# A nanobody against the Lon protease domain, mutation by mutation

The starting design was a nanobody that sat with all three binding loops (CDRs) against the proteolytic domain of Lon protease from Halothermothrix orenii. Every structure here, like every gain, loss or neutral effect, is a computational estimate rather than a measurement.

Target: KDRVGVATGMAYTQTGGDILDIEVAVVPGKGKLTLTGSLGDVMKESARAALSYIRSKQEELGLSDNFHEEYDLHVHVPKGATPKDGPSAGITIASAIASALTGQPVKGKYAMTGEVTLRGRVLPVGGIKTKIMAARRAGLKDIIMPEENKKDFEEIPVKIKKDIRVNFVNHMDQVLDLILGG

Starting nanobody: QVQLQESGGGLVQPGSSLRLSCAASGFSFKYRSMHWVRQAPGKGPEWVSIIGGNDGDTNYATSVKGRFSISRDNPSKTLYLQMNSLRPEDSAVYYCARSRSYYDKNFRLVFILDYRGQGTQVTVSS

In silico complex, binder last:
Amino acid sequence: KDRVGVATGMAYTQTGGDILDIEVAVVPGKGKLTLTGSLGDVMKESARAALSYIRSKQEELGLSDNFHEEYDLHVHVPKGATPKDGPSAGITIASAIASALTGQPVKGKYAMTGEVTLRGRVLPVGGIKTKIMAARRAGLKDIIMPEENKKDFEEIPVKIKKDIRVNFVNHMDQVLDLILGG
Amino acid sequence: QVQLQESGGGLVQPGSSLRLSCAASGFSFKYRSMHWVRQAPGKGPEWVSIIGGNDGDTNYATSVKGRFSISRDNPSKTLYLQMNSLRPEDSAVYYCARSRSYYDKNFRLVFILDYRGQGTQVTVSS
């Protein structure tokens, strides 16, 4: 349930909401970021921003200098037959990267959504109701979402929100505090 | 300046308990994996225990499992080792240590100890 290098995101697609497990592996290379899973250009840019934020935390997270010179990171979003795009997986990608590089598992009870900037700011995203419904269908009751989406969550019918625990965040540091550790 | 300062050692009888503390400063303590390592006179260092960052998982050397307990208090940046049922073979200088992660040539995640303190002496003797 708690897994190293795997974080659970909530996605909004043309067919509705879905849960996406984003997987990060460290492979031989020279610091390249490789992305697979039928990802659009916006999601690829979100992955690069997530990596830049994690690199800025190198000393704080205790990461060896050699990881960005001797390793590639491979980010994979399973279910590659379903095209995926948009910035809302940013905090999910960053969480999976931090986990893979530190060896600390991501707490599997969390489902998350949010855009992350180079400086770690978490920005609001769309599709909150649909994403909550998808998490609920998957049995995930602990949610991380942007603070600026609090109004969108409050507009959701109480029946849909029943037993849902939301952690509102405005910075990726808060996300790491919630999800890392076994 | 990274600093680790151990305390709480002493001379005790077999079967006694001791609690070691390690005060950390100069780095972001909460995310870092922390270790206890001990060294008896005339012997090489022996790894004792780890606690992962962000109150993560613990693990122990087989020689101390069931008797020792590692813990941390992130707000006070303090690492602890509770040592119960002490034996003469536990006598050593105990060091608090910090690690960083890296992937080795076989792409296995390993931890390298990058700082340790000056140590605190534990002597278990009749």
């Amino acid at each position: 349930k708690d897994r190293v290098g795997v974080a659970t995101g909530m996605a909004y697609t043309q067919t509705g909401g879905d849960i996406l497990d984003i997987e990060v592996a460290v492979v031989p290379g020279k610091g390249k970021l490789t992305l697979t899973g039928s990802l659009g250009d916006v999601m690829k840019e979100s992955a690069r921003a997530a990596l830049s934020y994690i690199r800025s935390k190198q000393e704080e997270l205790g990461l060896s200098d050699n990881f960005h010179e001797e390793y590639d990171l491979h980010v994979h979003v399973p279910k590659g037959a379903t095209p995926k795009d948009g910035p809302s997986a940013g905090i999910t990608i960053a969480s999976a990267i931090a986990s893979a590089l530190t060896g600390q598992p991501v707490k599997g009870k969390y489902a998350m959504t949010g855009e992350v900037t180079l400086r770690g700011r978490v920005l609001p995203v769309g599709g909150i109701k649909t994403k909550i419904m998808a998490a609920r269908r998957a049995g995930l009751k602990d949610i991380i979402m942007p603070e600026e989406n609090k109004k969108d969550f409050e507009e959701i019918p109480v029946k849909i929100k029943k037993d849902i625990r939301v952690n509102f965040v405005n910075h990726m540091d808060q996300v790491l505090d919630l999800i890392l550790g076994g | 300046q990274v600093q680790l300062q151990e305390s709480g050692g002493g001379l005790v009888q077999p079967g006694s308990s001791l609690r070691l503390s390690c005060a950390a400063s100069g780095f972001s303590f909460k995310y870092r994996s922390m270790h206890w390592v001990r060294q008896a006179p005339g012997k090489g260092p022996e790894w004792v225990s780890i606690i992962g960052g962000n109150d993560g998982d613990t693990n122990y050397a087989t020689s101390v499992k069931g008797r020792f307990s590692i813990s941390r208090d992130n707000p006070s940046k303090t690492l602890y080792l509770q040592m119960n049922s002490l034996r003469p073979e536990d006598s050593a200088v105990y060091y608090c240590a910090r690690s960083r992660s890296y992937y080795d040539k076989n792409f296995r995640l390993v931890f390298i100890l990058d700082y340790r303190g000056q140590g605190t002496q534990v002597t278990v003797s009749s």

CDR1 lay against the target helices bearing Glu60 and Asp177, and CDR2 touched target Leu180. CDR3 followed the target's loop through Gly62 and Ser64 and reached its patch around Val26 and Tyr71. Numbering is sequential along each chain, not an antibody scheme, and all mutations were in the nanobody.

## Round 1: p.Leu109Val

Leu109 in CDR3 only grazed target Leu101, Thr102 and Gly103. With valine, the design ranked far lower than the start and had no reliable pose. Such light contacts do not explain so large a loss.

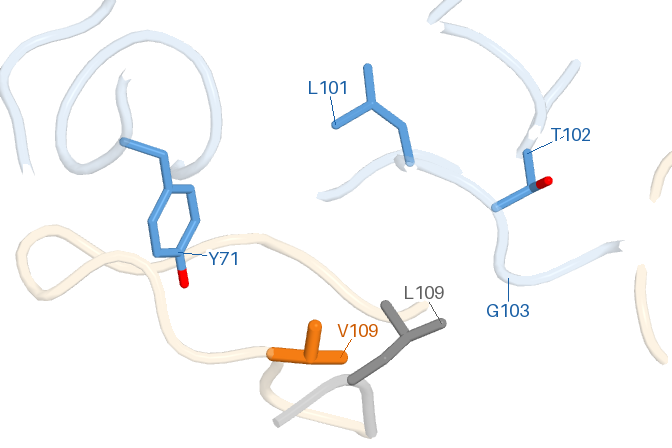
The p.Leu109Val variant laid onto the earlier pose, with the old side chain gray, the new one orange, and target Tyr71, Leu101, Thr102 and Gly103 blue. Here and below, any dashes link polar atoms that lie close in one sampled model; the description keeps to bonds found in a majority of the models.

## Round 2: p.Arg100Asn and p.Phe111Thr

In CDR3, Arg100 rested against target Gly62 and Ser64, while Phe111 brushed target Thr102. Substituting asparagine and threonine was predicted to be strongly deleterious. No convincing placement emerged. Two small polar side chains may have supported the loop poorly, but neither can be blamed individually.

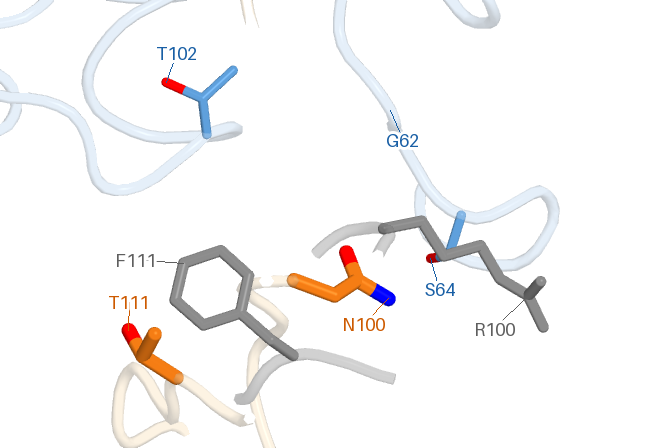
Mutations p.Arg100Asn and p.Phe111Thr with target Gly62, Ser64 and Thr102.

## Round 3: p.Arg100Leu

Arg100, beside target Gly62 and Ser64, next became leucine. The ranking hardly moved, and arginine stayed. Leucine still touched target Gly62, suggesting that a hydrocarbon chain sufficed here without the positive charge.

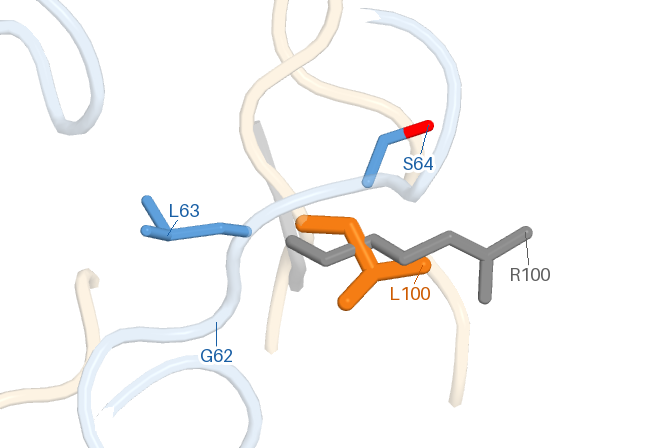
Mutation p.Arg100Leu beside target Gly62, Leu63 and Ser64.

## Round 4: p.Tyr31Asp

Tyr31 in CDR1 nestled against target Glu60, Leu61 and Leu176, hydrogen-bonding to target Asp177 and, through its backbone, to target Gln104. Aspartate ranked far worse. The pose became uncertain, plausibly because a broad ring had given way to a negative charge among acidic neighbors.

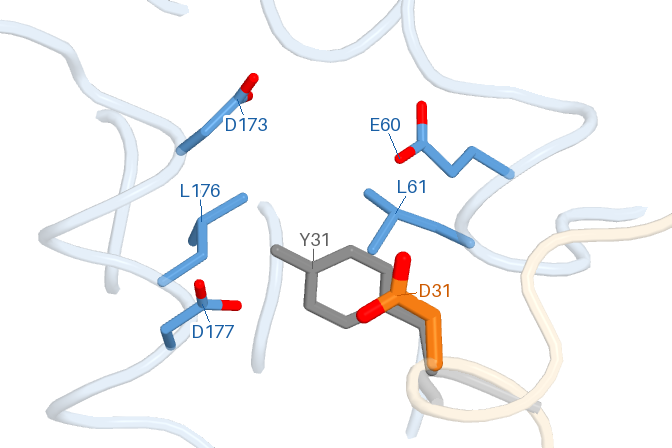
The p.Tyr31Asp variant laid onto the earlier pose near target Glu60, Leu61, Leu176 and Asp177.

## Round 5: p.Arg32Phe and p.Ser101Tyr

Arg32 in CDR1 hydrogen-bonded to the backbone of target Glu59 and touched target Gly62. Ser101 in CDR3 paired backbone to backbone with target Gly62 and Ser64, bonded to the backbone of target Leu101 and leaned on target Thr102. The doubly aromatic variant ranked lower.

The nanobody adopted a different pose, with Phe32 against target Thr102 and Gln104. Its Tyr101 touched target Val4 and shared a backbone hydrogen bond with target Gly103. These contacts apparently did not make up for the original network.

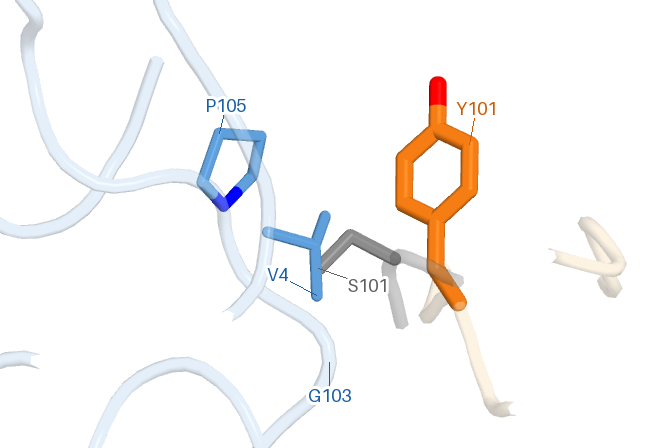
Mutation p.Ser101Tyr, with the old binder laid onto the new pose, near target Val4, Gly103 and Pro105.

## Round 6: p.Gly53Thr

Gly53 in CDR2 scarcely reached target Gln104 and Gly181. Threonine was predicted to be neutral and was not kept.

It rested on target Gln104 and hydrogen-bonded to it, and nanobody Ser33 gained a bond there too. Nanobody Tyr31, however, lost its bond to that glutamine while gaining one to the backbone of target Asp173. Gains and losses may have canceled.

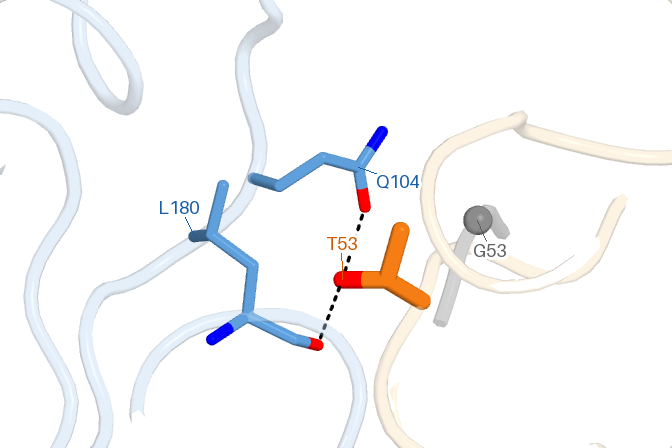
Mutation p.Gly53Thr with target Gln104 and Leu180.

## Round 7: p.Tyr31Asn and p.Arg32His

Together, Tyr31 and Arg32 held CDR1 against the target's Glu59 to Gly62 stretch and its Asp177 helix. With asparagine and histidine in their places, the design ranked far lower. It found no dependable pose, perhaps because two adjacent anchors were shortened at once.

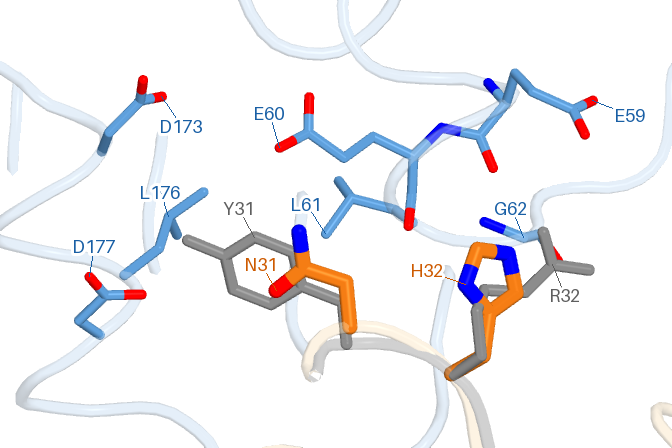
The p.Tyr31Asn and p.Arg32His variant laid onto the earlier pose near target Glu59, Glu60, Leu61 and Asp177.

## Round 8: p.Gly53Asn and p.Ser101Tyr

Asparagine replaced Gly53, which skimmed target Gln104 and Gly181, and tyrosine replaced Ser101, the partner of target Gly62, Ser64, Leu101 and Thr102. The pair ranked far worse, and the nanobody could not be placed with confidence. Crowding at either site is a possible cause.

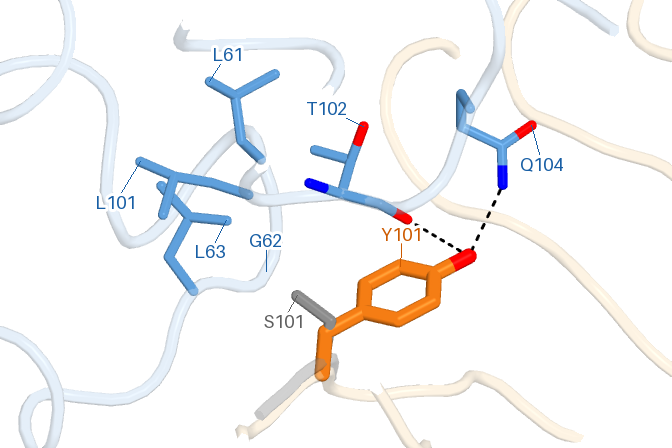
Mutation p.Ser101Tyr among target Gly62, Leu101, Thr102 and Gln104.

## Round 9: p.Phe107Gly

Phe107 in CDR3 covered target Val27, Pro28 and Tyr71. Removing its side chain was predicted to be highly deleterious. No trustworthy pose remained, probably because glycine left this hydrophobic patch uncovered and loosened the loop.

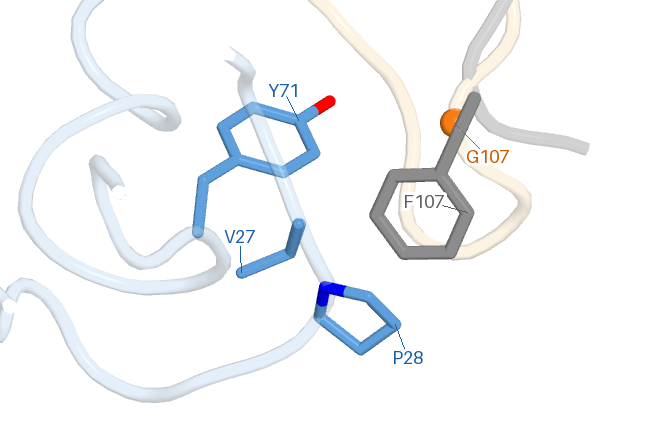
The p.Phe107Gly variant laid onto the earlier pose by target Val27, Pro28 and Tyr71.

## Round 10: p.Ser101Met and p.Tyr103Gly

Ser101 bridged the target's Gly62 loop and Leu101 helix. Tyr103, also in CDR3, lay on target Val26 and Tyr71, with hydrogen bonds to the latter and to the backbone of target Ala100. Methionine and glycine together ranked far lower, leaving the pose unresolved. The missing ring is a plausible cause, though this round did not isolate it.

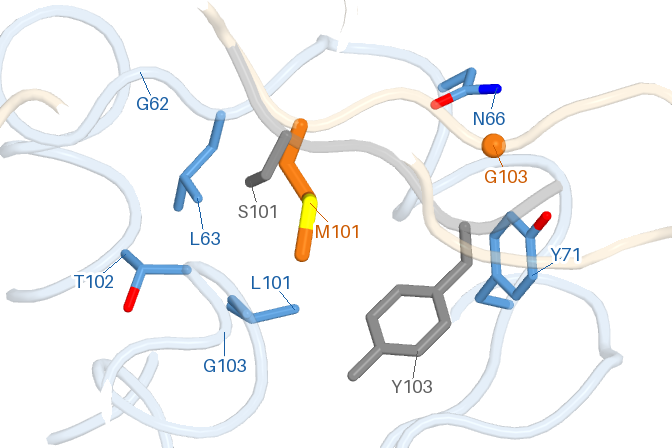
Mutations p.Ser101Met and p.Tyr103Gly with target Gly62, Tyr71, Leu101 and Thr102.

## Round 11: p.Ser101Leu

Here Ser101, hydrogen-bonded to the target backbone at Gly62, Ser64 and Leu101, changed alone. Leucine ranked far worse and gave no clear placement. Its side chain cannot hydrogen-bond, and its forked shape may fit badly so near the target's main chain.

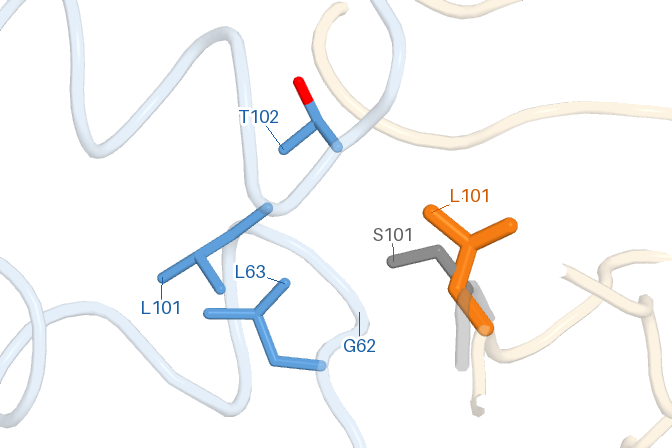
Mutation p.Ser101Leu near target Gly62, Leu63, Leu101 and Thr102.

## Round 12: p.Arg32Tyr

Arg32, which contacted target Glu59 and Gly62, became tyrosine. The effect was predicted to be severely deleterious, and no credible pose was found. A stiff, neutral ring probably could not stand in for a flexible, positive side chain at this acidic edge.

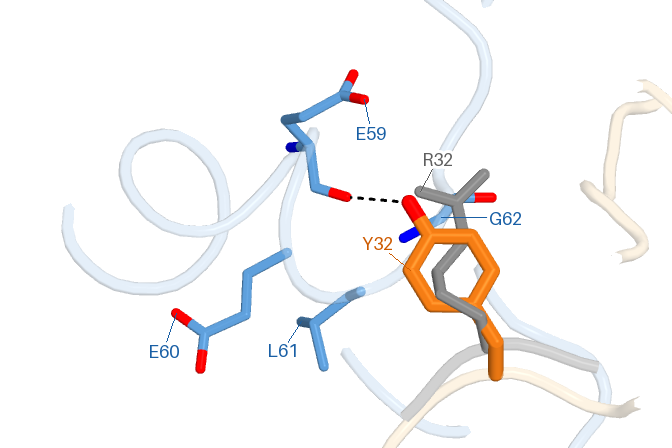
Mutation p.Arg32Tyr beside target Glu59, Glu60, Leu61 and Gly62.

## Round 13: p.Tyr31Asn

Tyr31, seated among target Glu60, Leu61, Leu176 and Asp177, became asparagine on its own. This variant ranked lower. Asn31 retained only the contact with target Leu61, although the backbone of nanobody Asp104 gained a hydrogen bond to target Tyr71. The loss was milder than with aspartate, suggesting separate costs for removing the ring and adding negative charge.

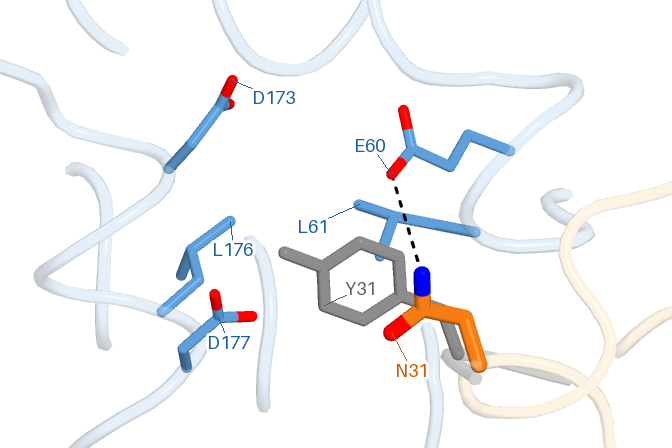
Mutation p.Tyr31Asn with target Glu60, Leu61, Leu176 and Asp177.

## Round 14: p.Tyr103Leu

Tyr103 touched target Val26 and Tyr71 and bonded to the backbone of target Ala100. With leucine, the design ranked worse.

Leu103 met target Val26, Phe67 and Tyr71, and its backbone bonded to target Asn66 and Tyr71. But the bond to target Ala100 vanished, and nanobody Phe107 lost touch with target Val27. Hydrophobicity alone seemingly could not replace a ring tipped with a hydroxyl.

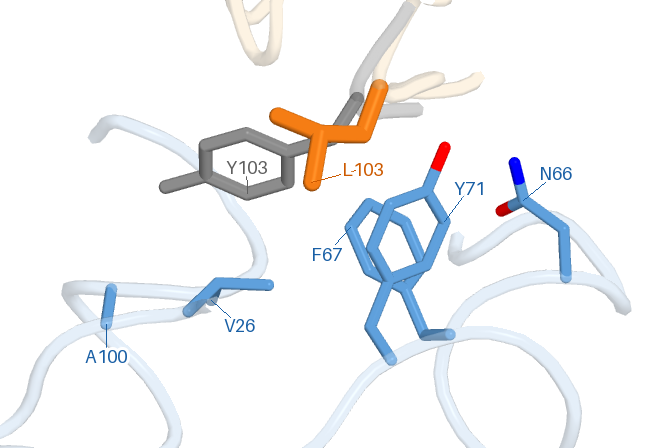
Mutation p.Tyr103Leu among target Val26, Asn66, Phe67, Tyr71 and Ala100.

## Round 15: p.Ser33Val

Ser33 in CDR1 had no consistent contact with the target. Valine ranked higher, making this the best design so far.

Val33 pressed against target Gln104. New hydrogen bonds linked nanobody Tyr31 and Asn54 to the backbones of target Asp173 and Leu176, respectively, and the nanobody's Gly53 backbone to target Gln104. A little nonpolar bulk may have helped seat both CDR1 and CDR2.

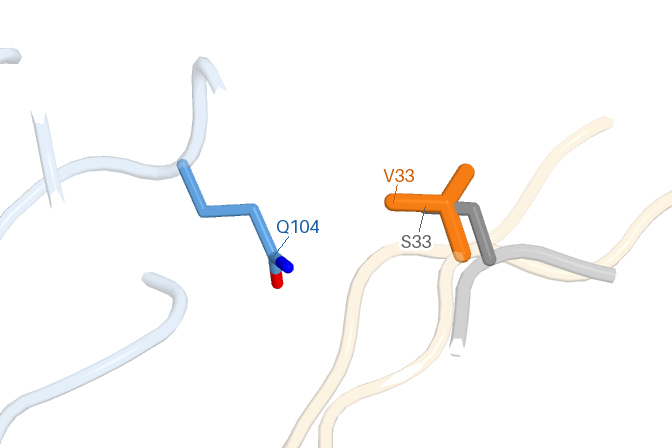
Mutation p.Ser33Val beside target Gln104.

## Round 16: p.Tyr31Trp and p.Ser101Met

In the Val33 design, Tyr31 lay against target Glu60, Leu61, Leu176 and Asp177, and Ser101 still bonded to target Gly62, Ser64 and Leu101. Tryptophan plus methionine ranked about level with that design and was not carried forward.

Trp31 extended to target Lys57 and Leu180. Met101 kept the backbone pairing but lost serine's side-chain bonds, and nanobody Asp57 came near the like-charged target Asp2. Broader packing may have offset these costs, and unbranched methionine may fit where leucine did not.

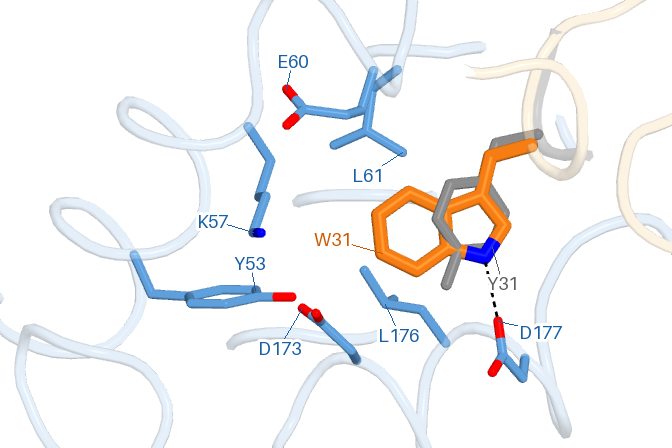
Mutation p.Tyr31Trp among target Lys57, Glu60, Leu61, Leu176 and Asp177.

## Round 17: p.Gly53Ala

Gly53 now made a backbone hydrogen bond to target Gln104. Alanine was predicted to be beneficial and joined Val33 in the best design so far.

Ala53 kept that bond and added packing against target Gln104 and Leu180, although nanobody Tyr31 lost its bond to the glutamine. The methyl group probably filled a small gap. Threonine had been tried before Val33 arrived, so the two substitutions are not directly comparable.

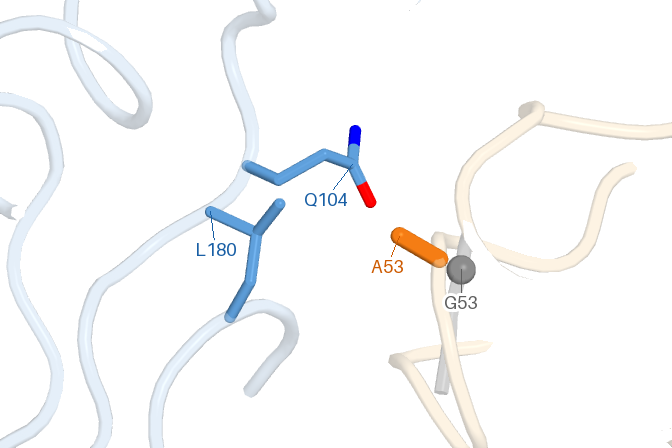
Mutation p.Gly53Ala with target Gln104 and Leu180.

## Round 18: p.Tyr102Arg and p.Phe111Tyr

In CDR3, Tyr102 now leaned on target Asn66, while Phe111 lightly met target Thr102 and Gln104. Arginine and tyrosine together ranked better than the best design so far, and both were kept.

Arg102 only grazed target Ser64, Asn66 and Glu70, whereas Tyr111 hydrogen-bonded to target Gln104 and the backbone of target Thr102. Nanobody Leu109 settled onto that threonine, and nanobody Arg32 lost a contact with target Leu61. The new hydroxyl is a tempting explanation, but neither mutation was tried alone.

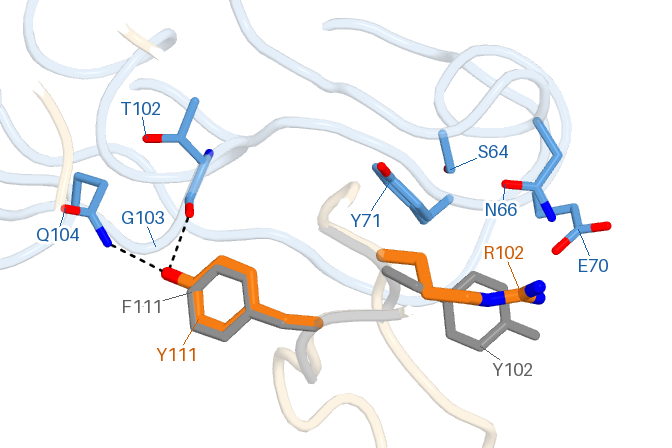
Mutations p.Tyr102Arg and p.Phe111Tyr with target Ser64, Asn66, Glu70, Thr102 and Gln104.

## What this target wants from a binder

The best design overall combined p.Ser33Val, p.Gly53Ala, p.Tyr102Arg and p.Phe111Tyr. It ranked far higher than the start, with a confidently predicted interface.

Final nanobody: QVQLQESGGGLVQPGSSLRLSCAASGFSFKYRVMHWVRQAPGKGPEWVSIIGANDGDTNYATSVKGRFSISRDNPSKTLYLQMNSLRPEDSAVYYCARSRSRYDKNFRLVYILDYRGQGTQVTVSS

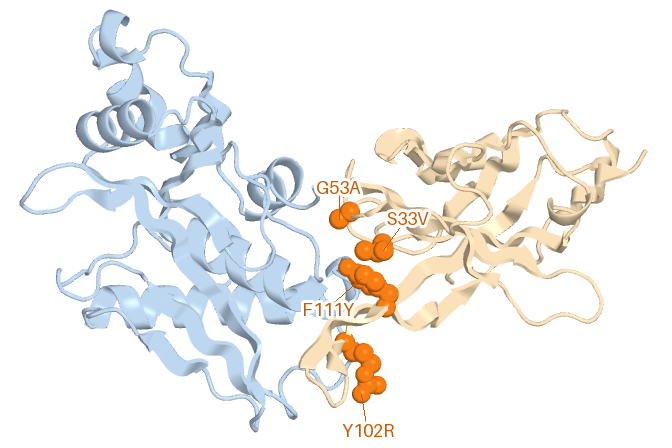
The final complex, with the target pale blue, the nanobody pale orange and side chains that differ from the start as orange spheres.

The predictions favor aromatic anchors: nanobody Tyr31 between the target's Glu60 and Asp177 helices, and nanobody Tyr103 and Phe107 on the patch around target Val26 and Tyr71. They also favor the binder's Arg32 beside target Glu59, and its Ser101 bonded to the target backbone. Around target Gln104, they prefer compact nonpolar side chains at binder positions 33 and 53, plus a hydrogen-bonding Tyr111, assessed only alongside Arg102.

Binder position 100 tolerated leucine. Elsewhere on the binder, the predictions argue against negative charge at 31, removing the anchoring rings, tyrosine at 32, leucine at 101 and shortening Leu109 to valine.